User: The target is conjugal transfer protein TraD from Alphaproteobacteria.

Target sequence: MRTWQVERRKRTRHLIELGGLVVKAGIVELTNDDRAIIYGTMLWIAAKLRSHEGERARDQWAAKGKEAFDAERHEEQNSQ

Starting minibinder: LSPSMERDVVRLRKKTVKAIEKLAELADNPYDERIARKVERLIASAERAIEEIREKHGDEDEELRRILKILERILEDVRKIEEEILEDAA

The two are predicted to dock like this:
Amino acid sequence: MRTWQVERRKRTRHLIELGGLVVKAGIVELTNDDRAIIYGTMLWIAAKLRSHEGERARDQWAAKGKEAFDAERHEEQNSQ
Amino acid sequence: LSPSMERDVVRLRKKTVKAIEKLAELADNPYDERIARKVERLIASAERAIEEIREKHGDEDEELRRILKILERILEDVRKIEEEILEDAA
């Protein structure tokens, strides 16, 4: 298998995973799949991260995301 | 949405996301037949959930109808991407 095929597959996986987070958060149905609204939301997030509040926002969002991932794992463990 | 409809939508979204996450694994490991079969089972499971929701709640709620169409379109995209991954690996 060629090296460029391996790297392409890793990039494809990564892009699918990023899109999956948007779906997981429920954003697609909340925005009625409006790409302009979704993009505008991402621009607001980027502006917040660049602002003087960016470090705090990063910490708060990381904690929220970790909480959500942990809850997902907890549900899987309870079904075993 | 009613509480019952909301619970059903949350469950459907989780099934849809599981299909997407497994599709991502297939993209990285396209020769693994176990991953491909699991993608197909997860898609089928989510599609069955859509039909069950339509049977249970009918077609009267506009918001639910719209949400189901969106998630259905996402699953169609998952199926098409799976096909492309497998064809490219062949």

All structures and binding outcomes here are model predictions, not measurements. How does L23I/A24S/I81V affect the minibinder's binding strength?

Reply: Predicted binding strength drops sharply. In the binder's first helix, L23 rests against target I16, and A24 against target I16 and E17; I81, in the third helix, only grazes I16. Reshaping these side chains and adding a hydroxyl may spoil a close hydrophobic fit, but the variant cannot be placed reliably on the target, so the cause is uncertain.

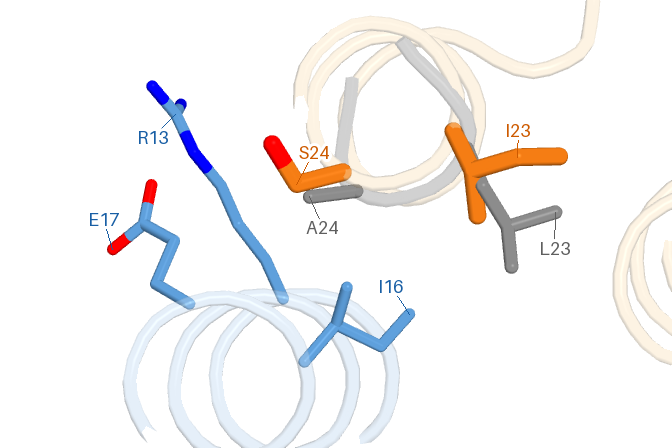
A24S and L23I near target R13, I16 and E17, with old side chains gray, new ones orange and target residues blue. Throughout, dashed lines are the polar contacts of just the one model drawn; the text goes by what most predictions agree on, which may be fewer bonds.

User: If I introduce E21H/L23F/I70A, what happens to binding?

Reply: It is predicted to fall steeply, again without a trustworthy bound structure. The mutations remove binder E21's salt bridge to target K24, enlarge the side chain beside target I16, and trim the third-helix isoleucine lying against target V28 and N32. Any of these could be responsible.

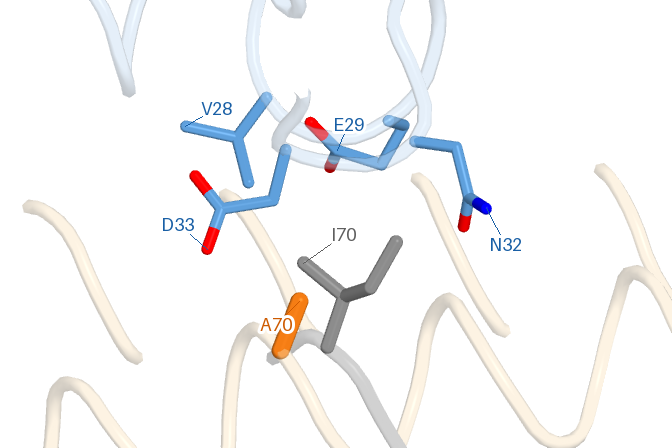
I70A near target V28, E29, N32 and D33.

User: Should V17R/R66Q/A89K go into the affinity-maturation round?

Reply: No; it is predicted to undermine binding badly. Binder V17 sits against target V23 and K24, R66 meets target N32, and A89 skims target R9. The new positive charges could be unwelcome near K24 and R9, though no dependable complex emerges to show this. The starting sequence remains the working design.

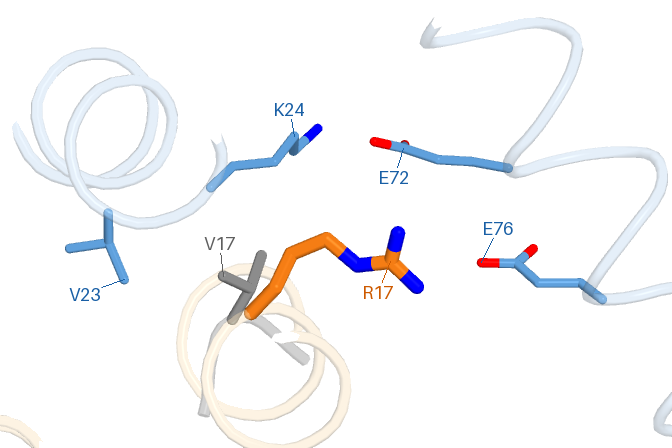
V17R near target V23, K24, E72 and E76.

User: Give me a call on D28E/E84Q: keep, cut, or indifferent?

Reply: Keep; predicted binding improves. At the end of the first helix, binder E28 preserves aspartate's salt bridge to target R13 and also reaches target K10, while binder A24 gains contact with target R13. A longer acid plausibly suits this basic patch. Position 84 has no lasting target contact either way, but its contribution cannot be separated. Both mutations enter the working design.

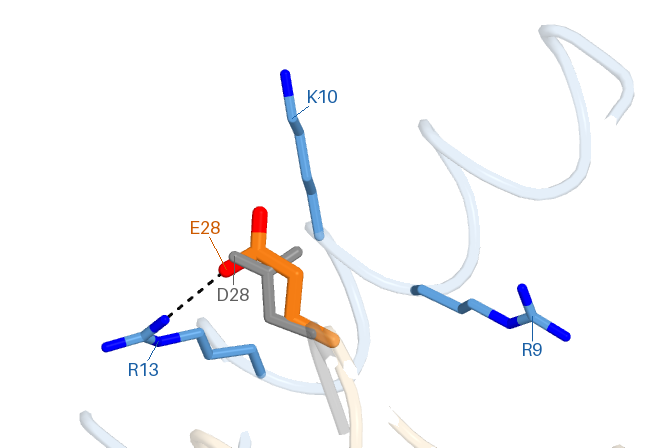
D28E near target R9, K10 and R13.

User: Is the I20V/R66N variant worse at binding than the working design?

Reply: Yes, it is predicted to be worse. Binder I20 leans on target V23, whereas the shorter valine only brushes target I16 and G20. Binder N66 hardly reaches target N32, which arginine lay against, and A24 loses target R13. The smaller side chains probably leave the interface looser.

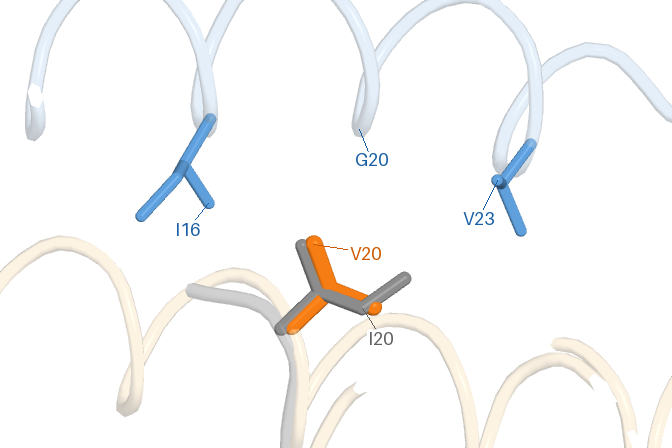
I20V near target I16, G20 and V23.

User: What is the impact of L71Y on binding strength?

Reply: Computed binding strength increases. In the binder's third helix, L71 scarcely meets target E29. Tyrosine lies against it and forms a hydrogen bond, so its added reach and hydroxyl are the likely explanation. Binder I70 also picks up target D33, although I74 loses target V23. L71Y joins the working design.

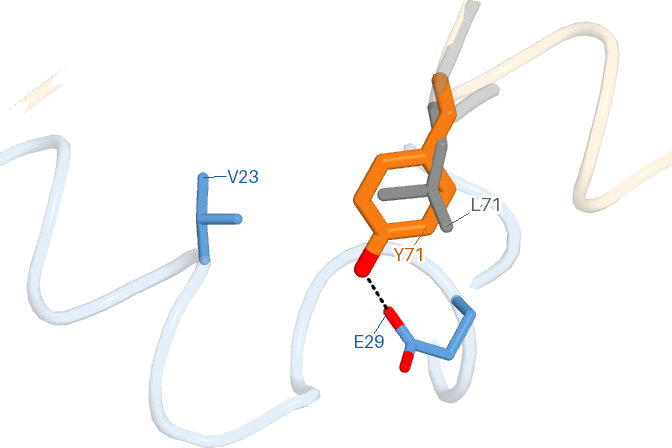
L71Y near target V23 and E29.

User: Suppose I add I67T. What does binding do?

Reply: In the prediction it stays about the same. Binder I67, one turn from Y71, rests on target E29, while threonine makes only glancing contact. Binder A24 also slips off target R13. Neither contact seems essential, and the working design keeps I67.

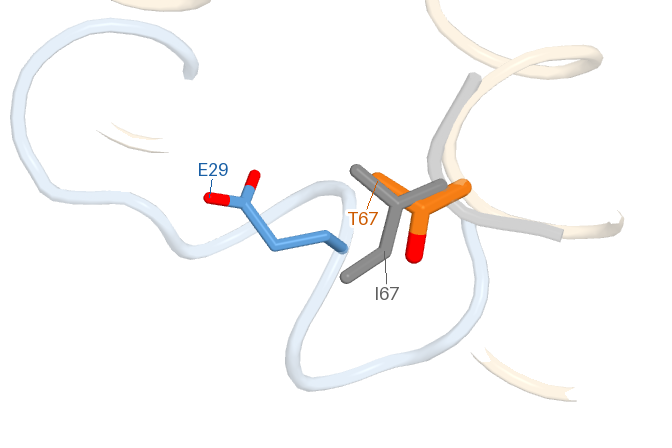
I67T near target E29.

User: Does R13K/E25R belong in the affinity-maturation round?

Reply: No; the predicted binding is weaker. The binder's own R13, in its first helix, lies across target V23, K24 and G26 and forms a salt bridge with target E29. Lysine contacts K24 and hydrogen-bonds to its backbone, but loses the rest. Meanwhile binder E25, which just brushed target R13, becomes an arginine pressed against that like charge. Both the lost bridge and the repulsion could hurt.

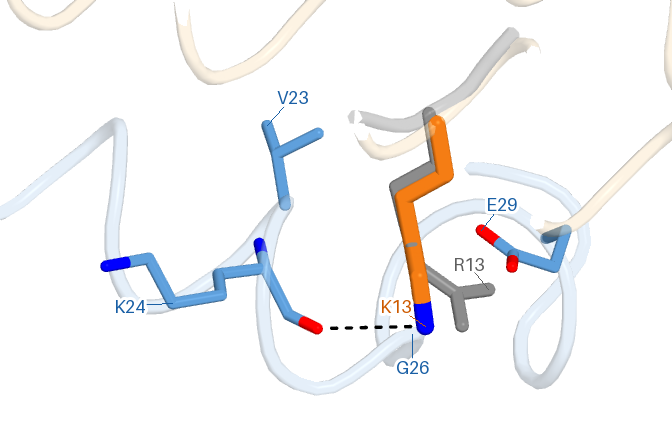
R13K near target V23, K24, G26 and E29.

User: Keep, cut, or indifferent on R13Y?

Reply: Cut; modelled binding worsens greatly, and no reliable bound arrangement is found. This mutation stands alone, so binder position 13 clearly matters to the prediction. Tyrosine cannot form the salt bridge to target E29, and its rigid ring may fit poorly where arginine stretches over target V23, K24 and G26.

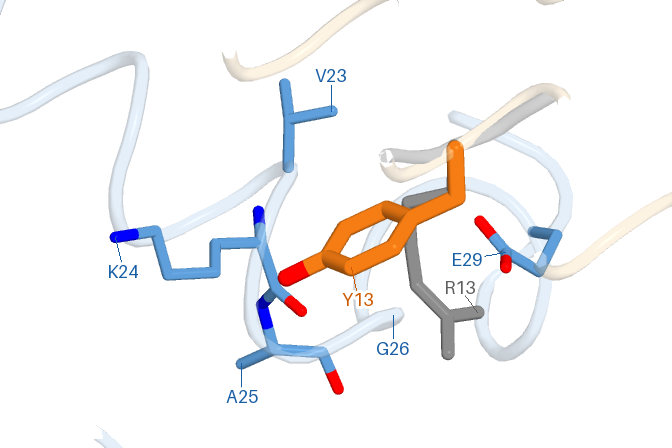
R13Y laid onto the earlier design's pose, near target V23, K24, A25, G26 and E29.

User: Does R66A/R73E bind worse than the working design?

Reply: No, the two are predicted to be roughly equivalent. Binder R66 now only grazes target N32, as does alanine. Binder R73 has a salt bridge to target D33, which glutamate replaces with a like-charge pairing, and A24 loses target R13. The contacts don't explain why this costs so little. Neither mutation is carried forward.

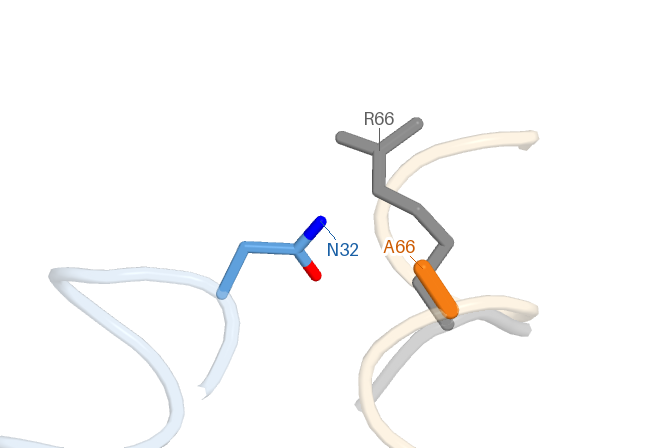
R66A near target N32.

User: Tell me how A24L/E28R/R66Q changes binding strength.

Reply: Predicted strength decreases a great deal. Binder R28 still touches target R13 but cannot form glutamate's salt bridge. Binder L24 meets target R13, I16 and E17 as alanine did, yet A27 loses target T12, perhaps because the added bulk pushes the helix away. Position 66 stays marginal at target N32. Charge reversal and crowding are both plausible causes.

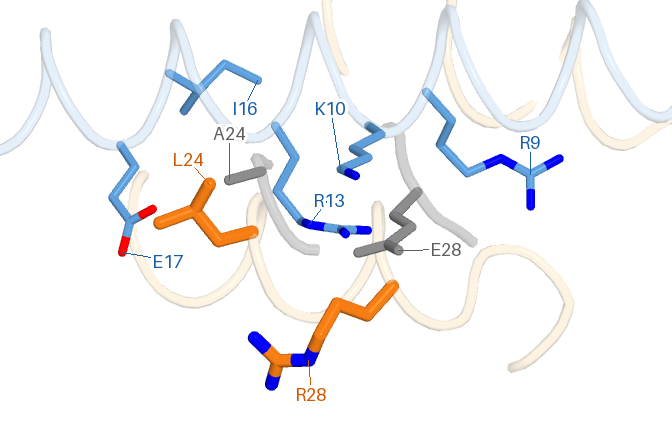
A24L and E28R near target R9, K10, R13, I16 and E17.

User: What happens to binding if I bring in I20T/L23F/E28M?

Reply: It is expected to decline sharply. Binder T20 gives up isoleucine's contact with target V23 and only skims target I16 and G20. Binder F23 keeps target I16, while A24 loses target R13. Binder M28 spreads over target R9, K10 and R13 without a salt bridge, suggesting that touching this basic patch may be no substitute for complementing its charge.

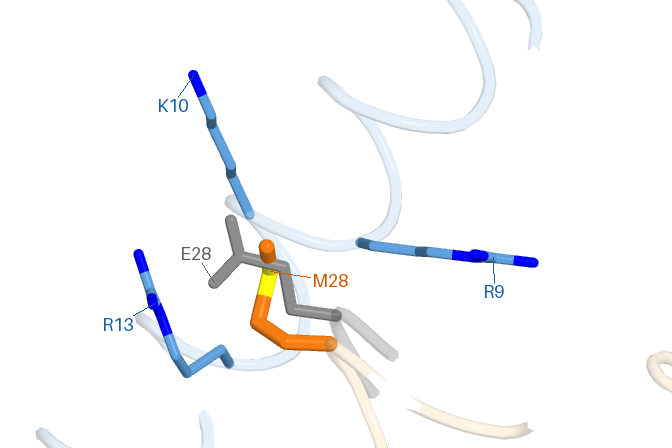
E28M near target R9, K10 and R13.

User: Would you put V17I/E21Y/A27N into the affinity-maturation round?

Reply: No; the computed binding is far weaker. Binder I17 keeps valine's contacts with target V23 and K24. Binder Y21 trades the K24 salt bridge for packing against target E17, G20 and K24, plus hydrogen bonds to the backbone of target E17 and L21. Binder N27 keeps target T12 and hydrogen-bonds to the backbone of target R9, but leaves target R13. Elsewhere, binder L23 loses target I16 and D88 loses its salt bridge to target R8, so the larger residues may disturb how the binder sits.

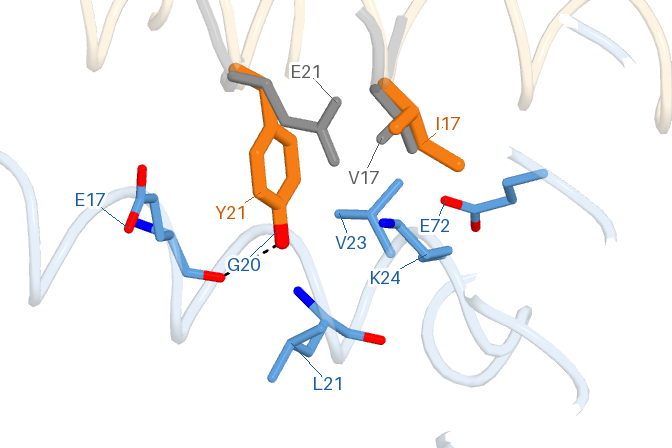
E21Y and V17I near target E17, G20, L21, V23, K24 and E72.

User: What's your call on A27I/I70V?

Reply: Cut; predicted binding is much worse. Binder A27 nestles against target T12 and R13. Isoleucine adds target R9 and I16, but binder L23 and A24 both lose I16, and the bridge from binder D88 to target R8 goes too. The branched side chain may act as a wedge. Binder V70 also loses target N32, keeping only D33, and could share the blame.

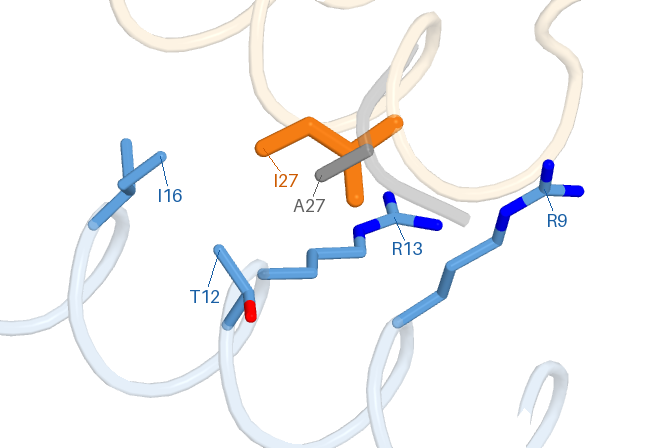
A27I near target R9, T12, R13 and I16.

User: Is Y31E/Q84E a worse binder than the working design?

Reply: No, it is predicted to be about level. In the loop after the binder's first helix, Y31 only brushes target R9, whereas glutamate forms a salt bridge with it. Binder position 84 still has no persistent target contact. The new bridge brings no net gain in this pairing, so the working design is unchanged.

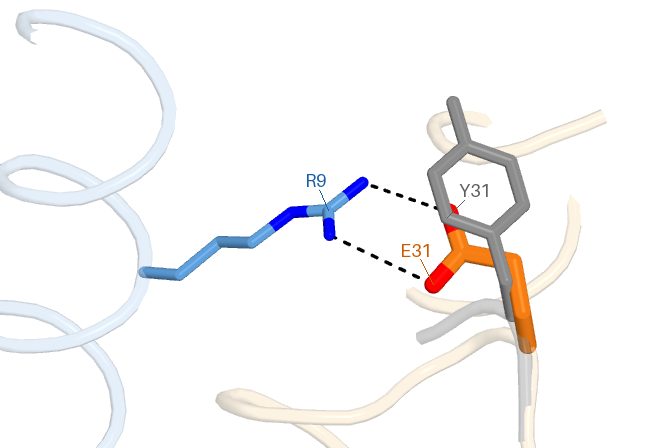
Y31E near target R9.

User: Describe the effect of E21I/L23I/E28K on binding strength.

Reply: The model predicts a large decrease. Binder I21 loses the salt bridge to target K24 and scarcely touches it, while binder K28 puts a positive charge against target R13. Binder I23 retains target I16, but A27 loses target T12. Removing both acids from a basic surface is the likeliest explanation.

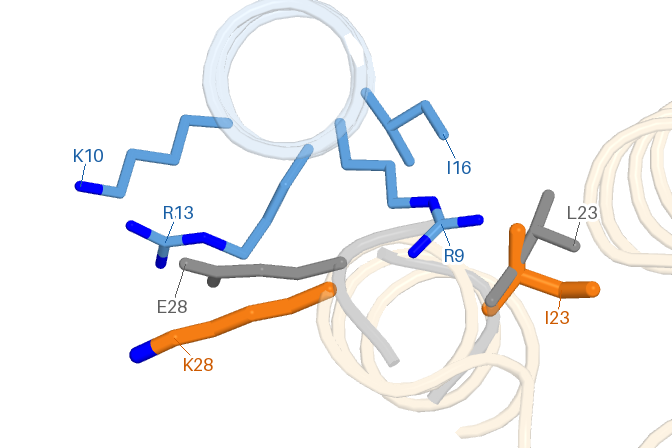
E28K and L23I near target R9, K10, R13 and I16.

User: Say I introduce S2N/Y31E/K38A. How does binding respond?

Reply: Predicted binding increases. Binder E31 again turns a slight touch on target R9 into a salt bridge, though A24 loses target R13. Binder position 2, near the N-terminus, and 38, in the second helix, have no stable target contact before or after. Since Y31E gave no gain alongside Q84E, the contacts don't settle which mutation helps. All three enter the working design.

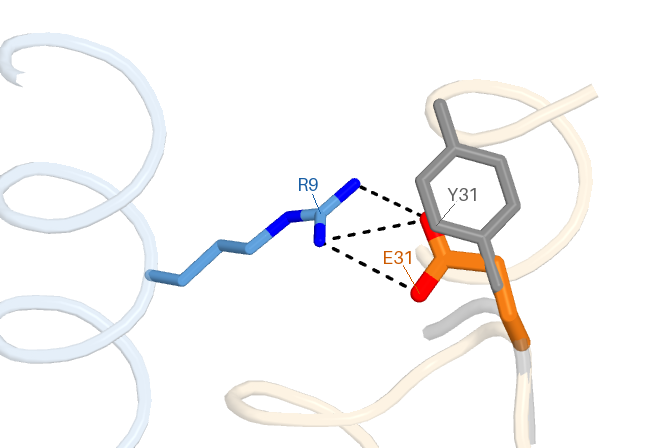
Y31E near target R9.

User: Should the affinity-maturation round include E21Q/E28N/A89S?

Reply: No; binding is predicted to weaken. Binder Q21 only grazes target K24 and E72, and N28 touches target R13 without a salt bridge. Position 89 still skims target R9, and binder A24 regains target R13. The amides stay polar, so the loss suggests that the charges matter, even though binder E21 also sits near acidic target E72.

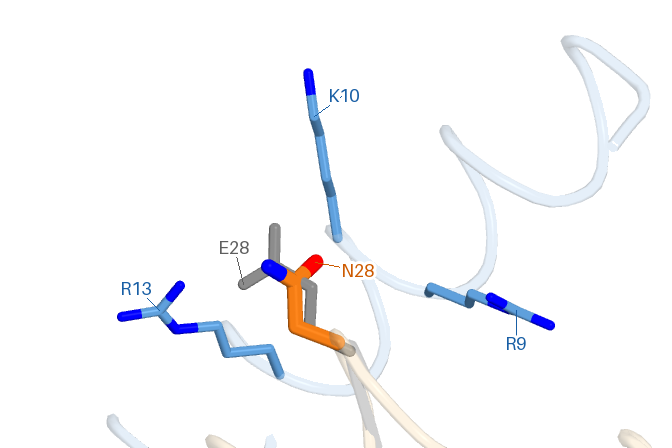
E28N near target R9, K10 and R13.

User: Which design is best overall, and what does this target want from a binder?

Reply: The best carries S2N/D28E/Y31E/K38A/L71Y/E84Q. It is predicted to bind far better than the starting design, with a confidently modelled interface.

Final sequence: LNPSMERDVVRLRKKTVKAIEKLAELAENPEDERIARAVERLIASAERAIEEIREKHGDEDEELRRILKIYERILEDVRKIEEQILEDAA

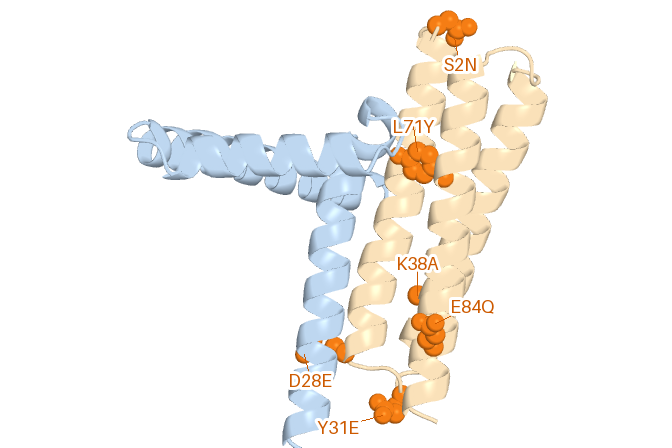
The whole final complex, with the target pale blue, the binder pale orange and side chains that differ from the start as orange spheres.

The predictions favor a first helix that combines a close hydrophobic fit with matched charges. Binder V17 and I20 cover target V23, L23 and A24 meet target I16, and A27 tucks against target T12 and R13. They favor keeping those sizes: variants that shorten position 20 or enlarge 24 or 27 all fare worse, although each includes other mutations.

Around that core, they favor arginine at binder 13 for target E29, and glutamates at 21 and 28 for target K24 and R13. Binder E31 pairs with target R9, with less certain benefit, and K14 pairs with target E75, which no variant tests. On the third helix, they favor tyrosine at 71 to hydrogen-bond with target E29, and retaining I70 against target N32 and D33. Binder positions 66, 67 and 73 appear more tolerant.

The changes to avoid, by these predictions, are tyrosine at binder 13, neutral or basic replacements for the acids at 21 and 28, and extra bulk that gains contacts while displacing its neighbors from target I16.